Reading a nanobody interface on an L7Ae-family protein, one replacement at a time

The target is a ribosomal protein L7Ae/L30e/S12e/Gadd45 domain-containing protein from the Terrabacteria group, and the sequence here may be one domain of it. Many members of this family bind RNA. The structures and outcomes below are all computed; nothing was measured in the laboratory.

Target sequence: MNRNKVLGDLGLARRANKLILGEIAAWELMKKGKAILAFLASDAGKNTSKRLVDKSTTYQVRLIRDFTAVELEQAVGLANIKVIALADAQFAQLLIQAIDE

The site has two neighboring parts. One is a lysine-rich stretch, K31, K32 and K34, broken by G33. The other is the end of a helix, T57, T58 and Y59, running into a loop that starts at Q60. The surface therefore offers positive charge, small polar side chains and exposed backbone.

The binder is a nanobody, a single domain that reaches its target through three loops, CDR1 to CDR3, and sometimes through its framework. Numbering is sequential along each chain.

Starting binder sequence: QVQLVETGGGLVQAGGSLRLSCVASGGDFSRLNMGWFRQAPGKERDFVAGILPDNGRKYYQDSVKGRFTISRDNAKNTVYLQMNSLKPEDTAVYYCKAAPVDSDKVFPFGGVWGRGTLVTVSS

Co-folded model of the target and the binder:
């Protein structure tokens, strides 16, 4: 995994308005089969983590848990970010390529 | 790579039943999370039902609970959707989706989709 590239590409996706932010919005995207990829802060609380892991499994969405909330917040330039989802195929592919490096 | 083929769609009157099948090939079916989604004309695609490989735990969208049953046959690499008490609002293209249960395995674009099978429920 190229961690700096993943965080940089998240910043690009944020500026392009391609990030879906927060647990509820990510959940709705997953239910529609539109979520390609999701991020859950590695230090999110146990209840939030269990809910997101269960939902990502149910709706078959790849879940990335390798980044802390601070890392995600700094990458996207926003506070209180624990959950991020993507539906955009181009940005999802960019991120997946950096994740699989 | 995994490939999915749906069959069993068709035209049925309200109150009727259909059984959809999705055959998976090219992977280890016993490790696949299988599910059904649907897209009605002019609407966004929506989750219908899912089934885990390990203990067969099943999940349903609220609007189909009690009417639809998902099941899997690992010997035939097949997932089924039994649809009973069909309503006109169930009219949609139904898509099978597969993804590995292990989150560190890579599937392109968050999983593999079938081409879909059309279900039309007449009033």

In the starting model, the binder's N33 in CDR1 hydrogen-bonds to the target's T57 and Q60, and K97 in CDR3 bonds to Y59 and Q60. On the framework, E44 forms salt bridges with K32 and K34, while F47 lies against T58 and Y59. This design is the first baseline, and each candidate is compared with the best design so far.

Candidate 1 is N55D, in CDR2. Following N55D, this binder is predicted to bind the target about as strongly as before, and the baseline stays. Neither the old asparagine nor the new aspartate makes a steady contact with the target. The added negative charge probably sits too far from the surface to matter much.

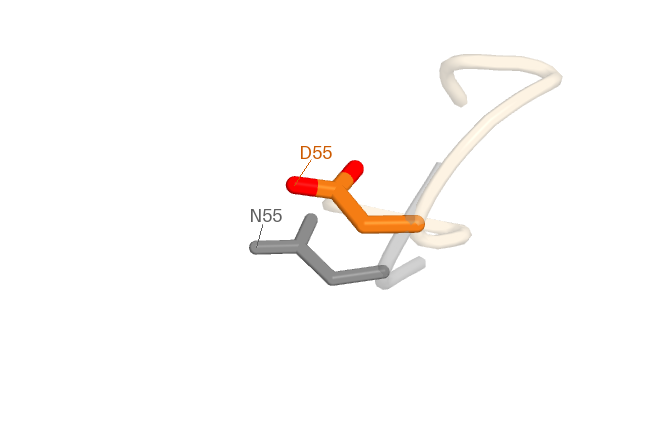
Close-up of N55D, with the old side chain in gray and the new one in orange; no target residue is close enough to be drawn. In every panel, a dashed line is a polar contact in that particular model; some don't hold up in repeat predictions, and the text doesn't count them.

Candidate 2 is F107V/P108I, two neighboring replacements in CDR3. Upon F107V/P108I, the complex is predicted to form far more readily, and this becomes the baseline. F107 and P108 had no steady contact. Now V107 rests against the target's Q60, V61 and R62, and the backbone of I108 hydrogen-bonds to R62. The backbones of A98 and A99 also gain bonds to Q60, and that of K105 gains one to T57, while F109 loses its contact with I36. Smaller, nonpolar V107 may fit this surface better than phenylalanine, but the two replacements came together and neither can be credited alone.

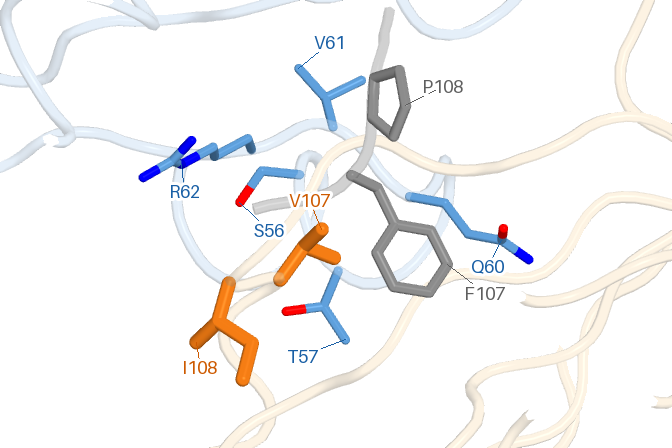
Close-up of F107V/P108I, with the old binder laid onto the new pose, near the target's S56, T57, Q60, V61 and R62.

Candidate 3 is N33K/K97F, in CDR1 and CDR3. Relative to the baseline, N33K/K97F makes the binder a far poorer predicted partner for the target, and it is dropped. Before, the N33 side chain hydrogen-bonded to the backbone of T57 and the K97 side chain to that of Y59, and both residues touched Q60. The model no longer places the complex with confidence, so no new contacts can be read. Phenylalanine cannot make the hydrogen bond lysine made, which may be part of the loss, though the pair hides each share.

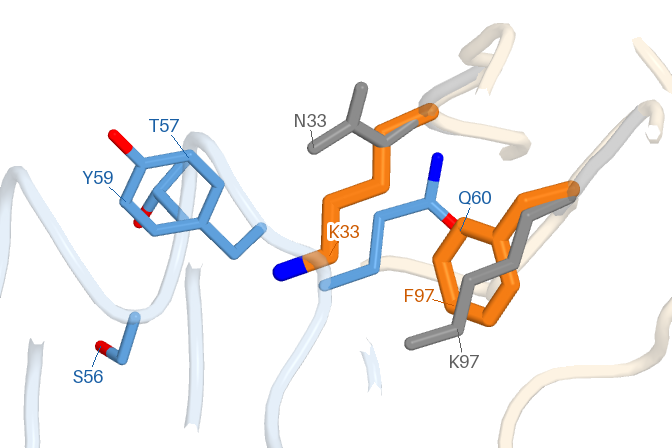
Close-up of N33K/K97F, with the variant laid onto the earlier design's pose, near the target's S56, T57, Y59 and Q60.

Candidate 4 is V106E/G111I, both in CDR3. When V106E/G111I is modeled, the complex is strongly destabilized by prediction, and the baseline stays. V106 had only a slight contact with the target's V53 and T57, and G111 a slight one with Q60. The variant's placement is too uncertain to show what replaced them. A charged glutamate is probably a poor neighbor for nonpolar V53, and isoleucine is much bulkier than glycine; the result cannot separate the two.

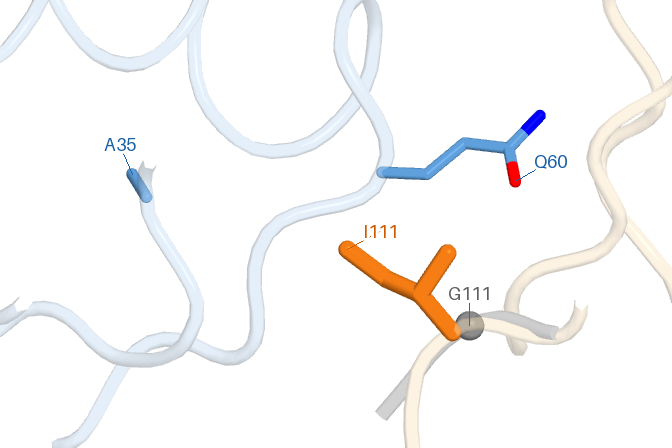
Close-up of G111I, with the variant laid onto the earlier design's pose, near the target's A35 and Q60.

Candidate 5 is L52K, in CDR2. Following L52K, this binder is predicted to bind the target far more weakly, so leucine stays. Both the leucine and the lysine graze T57, so the contacts do not explain a loss this large. One possibility is that a charged side chain is costly where a nonpolar one sat.

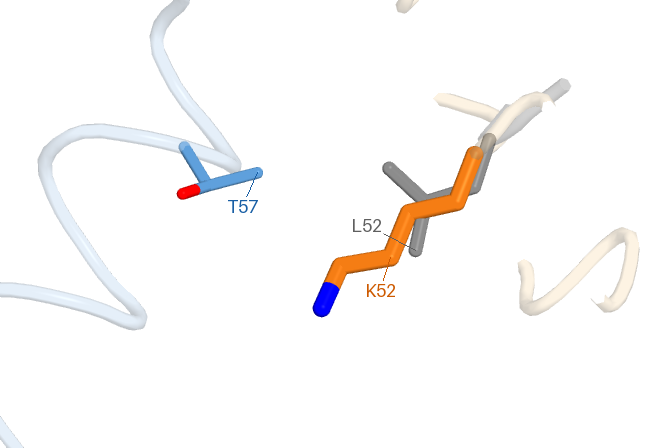
Close-up of L52K, near the target's T57.

Candidate 6 is K105G, in CDR3. Upon K105G, the complex is predicted to form more readily, and the replacement is carried forward. The hydrogen bond from residue 105 to T57 survives, because it comes from the binder's backbone and not from the lysine side chain. L52, unchanged itself, now sits firmly against T57. The lysine side chain had no recorded contact of its own, so removing it probably cost little.

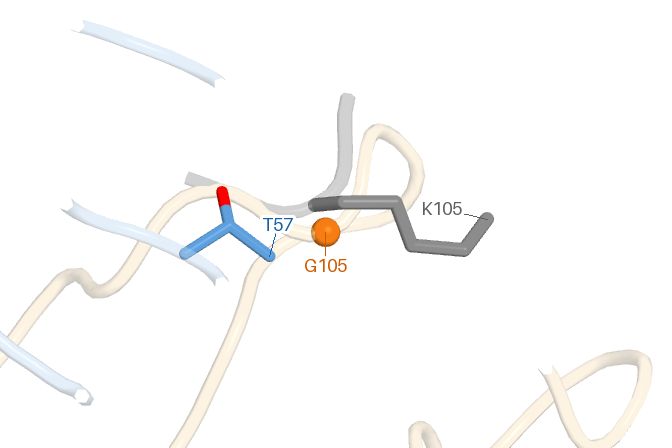
Close-up of K105G, near the target's T57.

Candidate 7 is N33Y, in CDR1. Relative to the baseline, N33Y makes a far poorer binder of the target by prediction, and asparagine is kept. Tyrosine keeps the bonds to T57 and Q60 and even adds one to the backbone of T58, and the binder's own Y59 now touches T57. Yet K97 loses its bond to the target's Y59, and A98 and A99 lose their backbone bonds to Q60. The larger side chain may push CDR3 out of place, a cost its extra bond does not repay.

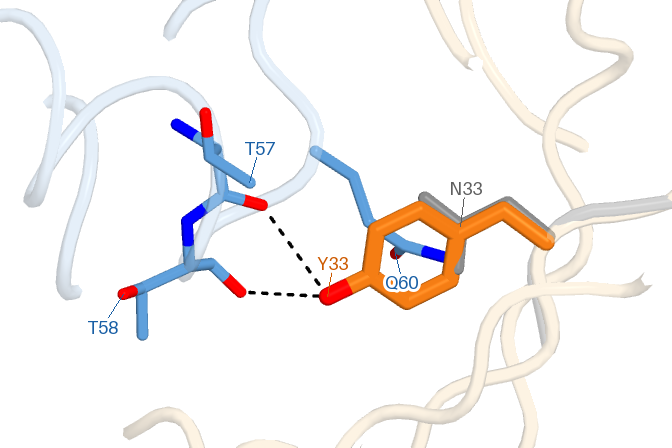
Close-up of N33Y, with the old binder laid onto the new pose, near the target's T57, T58 and Q60.

Candidate 8 is L52Q/I108F, in CDR2 and CDR3. When L52Q/I108F is modeled, the complex is predicted to be destabilized, and the baseline stands. Q52 still touches T57, F108 keeps its backbone bond to R62, and V107 gains a backbone bond to L63. The listed contacts therefore do not account for the loss. Polar glutamine may suit position 52 less well than leucine, but I108F came with it and could be responsible.

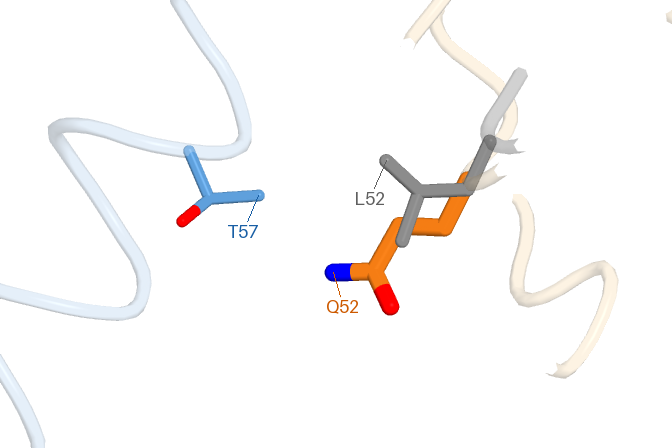
Close-up of L52Q, near the target's T57.

Candidate 9 is V107W, in CDR3. Following V107W, this binder is predicted to bind the target far more weakly, and valine remains. V107 had been resting against Q60, V61 and R62. With tryptophan the model finds no reliable placement, so the new contacts are unknown. The likely problem is size, since tryptophan is far larger than valine.

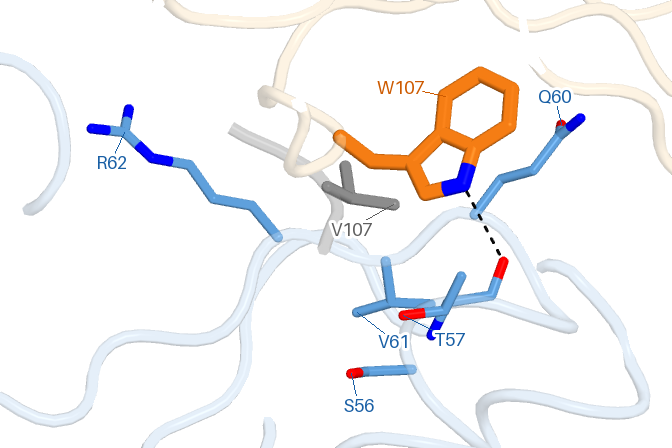
Close-up of V107W, near the target's S56, T57, Q60, V61 and R62.

Candidate 10 is G35F/V107S, in CDR1 and CDR3. Upon G35F/V107S, the complex is predicted to form far less readily, and neither replacement is kept. G35 touched Q60 only lightly, while V107 covered Q60, V61 and R62. The new arrangement is not predicted with confidence. Serine offers less nonpolar surface than valine, and phenylalanine adds bulk where glycine had none; either could be at fault.

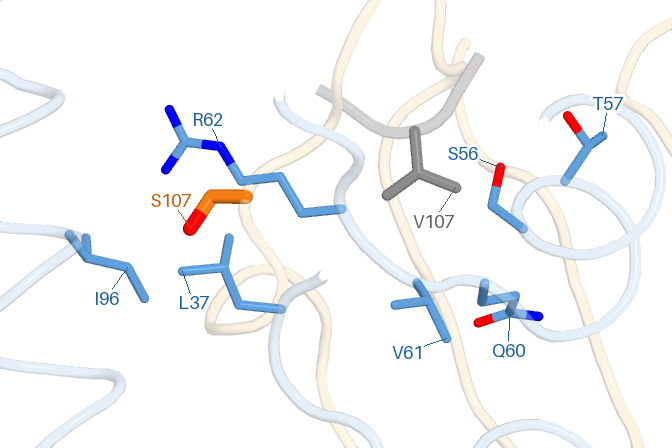
Close-up of V107S, with the variant laid onto the earlier design's pose, near target residues including Q60, V61 and R62.

Candidate 11 is G35K/G110A, in CDR1 and CDR3. Relative to the baseline, G35K/G110A gives a far poorer predicted binder of the target, and both glycines stay. G35 lay lightly against Q60, and G110 lightly against R62. The variant's pose is too uncertain to read. Lysine brings both length and charge to position 35, a plausible cause, but G110A is not tested separately.

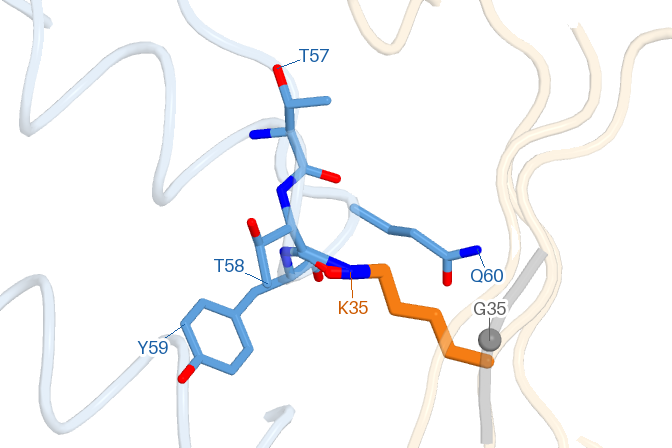
Close-up of G35K, near the target's T57, T58, Y59 and Q60.

Candidate 12 is G35R, in CDR1, on its own. When G35R is modeled, the complex is strongly destabilized by prediction, and glycine is retained. The slight contact with Q60 gives way to a placement the model cannot settle. With no second replacement, the loss belongs to position 35, where there is probably no room for a large side chain.

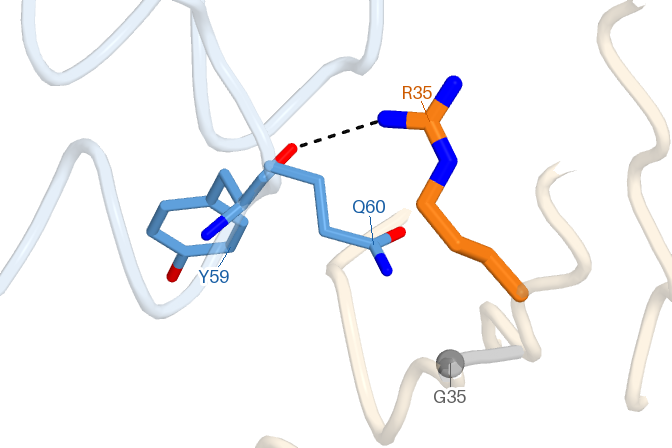
Close-up of G35R, near the target's Y59 and Q60.

Candidate 13 is V106L, in CDR3. Following V106L, this binder is predicted to bind the target more strongly, and it becomes the baseline. Valine and leucine both make only a slight contact with V53 and T57, so the contact list shows no clear cause. Leucine's somewhat larger nonpolar side chain may suit the neighborhood of V53.

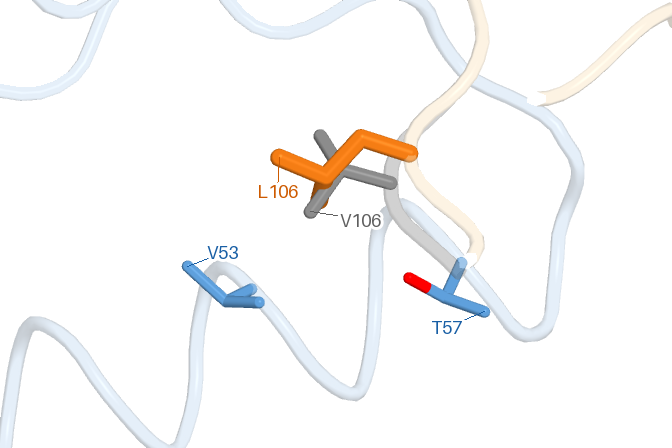
Close-up of V106L, near the target's V53 and T57.

Candidate 14 is L52K/S103D, in CDR2 and CDR3. Upon L52K/S103D, the complex is predicted to form less readily, and the baseline stays. K52 touches T57 just as L52 did, and residue 103 has no steady contact either way. The contacts leave the loss unexplained, and the pair alone cannot say which replacement causes it.

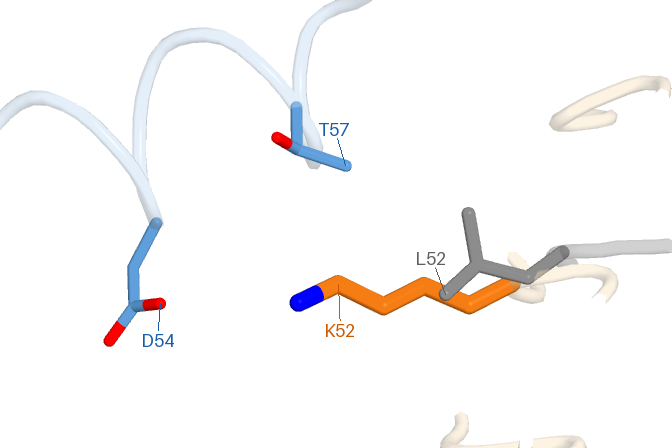
Close-up of L52K, near the target's D54 and T57.

Candidate 15 is L52K by itself, in CDR2. Relative to the baseline, L52K makes the binder a far poorer predicted partner for the target, and leucine stays. The contact with T57 persists, so the reason must lie beyond the listed contacts, perhaps in the cost of placing a charge there. Oddly, the loss is larger than when S103D came along, and the contacts do not say why.

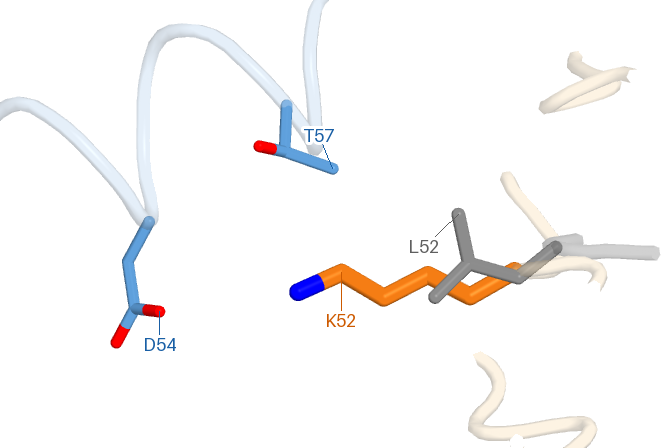
Close-up of L52K as a single replacement, near the target's D54 and T57.

Candidate 16 is S103D by itself, in CDR3. When S103D is modeled, the complex is predicted to be essentially unaffected, and the baseline keeps its serine. Neither side chain has a steady contact with the target, so the new charge probably lies too far away to matter much.

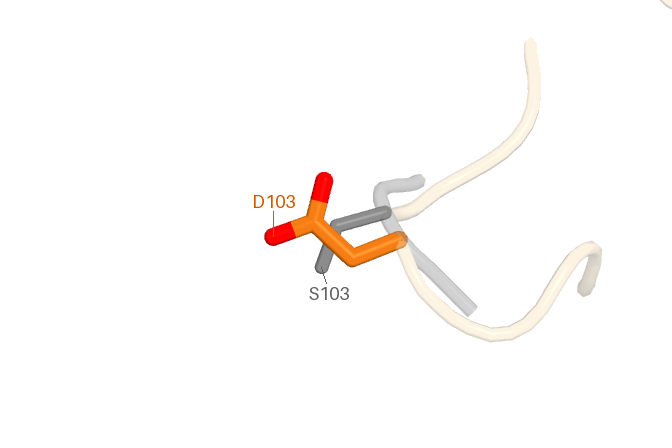
Close-up of S103D; no target residue is close enough to be drawn.

Candidate 17 is P53A, in CDR2. Following P53A, this binder is predicted to bind the target more weakly, and proline is kept. Neither residue touches the target steadily, so the contacts offer no explanation. Proline is more rigid than alanine, and it may help hold the loop in shape.

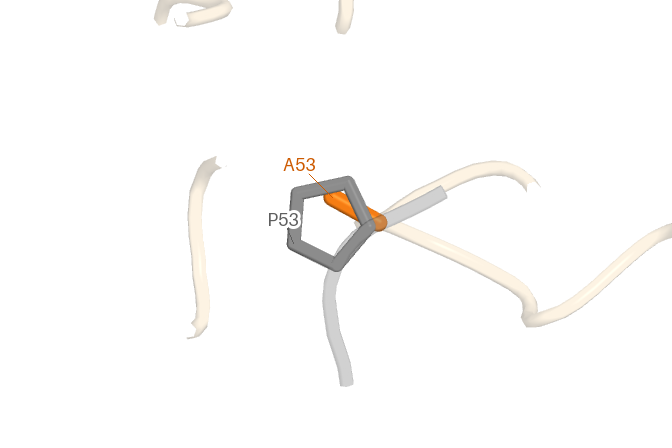
Close-up of P53A; no target residue is close enough to be drawn.

The best design overall is therefore the one from candidate 13, which carries K105G, V106L, F107V and P108I. It is predicted to bind far better than the starting design, and its modeled interface is confident.

Final binder sequence: QVQLVETGGGLVQAGGSLRLSCVASGGDFSRLNMGWFRQAPGKERDFVAGILPDNGRKYYQDSVKGRFTISRDNAKNTVYLQMNSLKPEDTAVYYCKAAPVDSDGLVIFGGVWGRGTLVTVSS

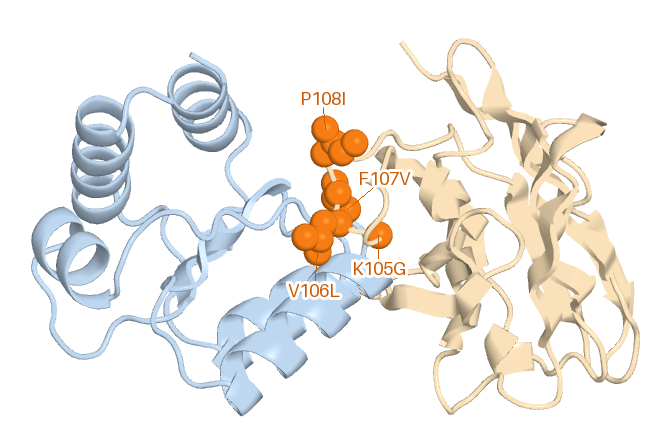
The whole final complex, with the target in pale blue, the binder in pale orange and the side chains that differ from the start as orange spheres.

What does this target want from a binder? The predictions favor a CDR3 that lies along the loop from Q60 to R62 and bonds to it largely through its own backbone, at A98, A99 and I108. At position 107 they favor valine, a modest nonpolar side chain: tryptophan alone fails, and serine fails in a pair. At 106 they favor a nonpolar residue, leucine over valine, while glutamate was tried only alongside G111I. At 105 glycine is enough, since the bond to T57 comes from the backbone.

In CDR1, the predictions favor asparagine at 33, which reaches T57 and Q60 without crowding CDR3, and glycine at 35, where arginine alone is costly and phenylalanine and lysine fail in pairs. In CDR2, they favor leucine at 52 against T57, with lysine clearly worse and glutamine doubtful, and proline at 53 even without a contact. K97 bonds to the target's Y59 and is worth keeping, though it was changed only together with N33.

On the framework, E44 answers the positive charge of K32 and K34, and F47 covers T58 and Y59. Neither was varied, so their importance is inferred from contacts alone. Above all, avoid bulk beside Q60 and charge at position 52, and expect little from charge changes at 55 or 103, which lie out of reach.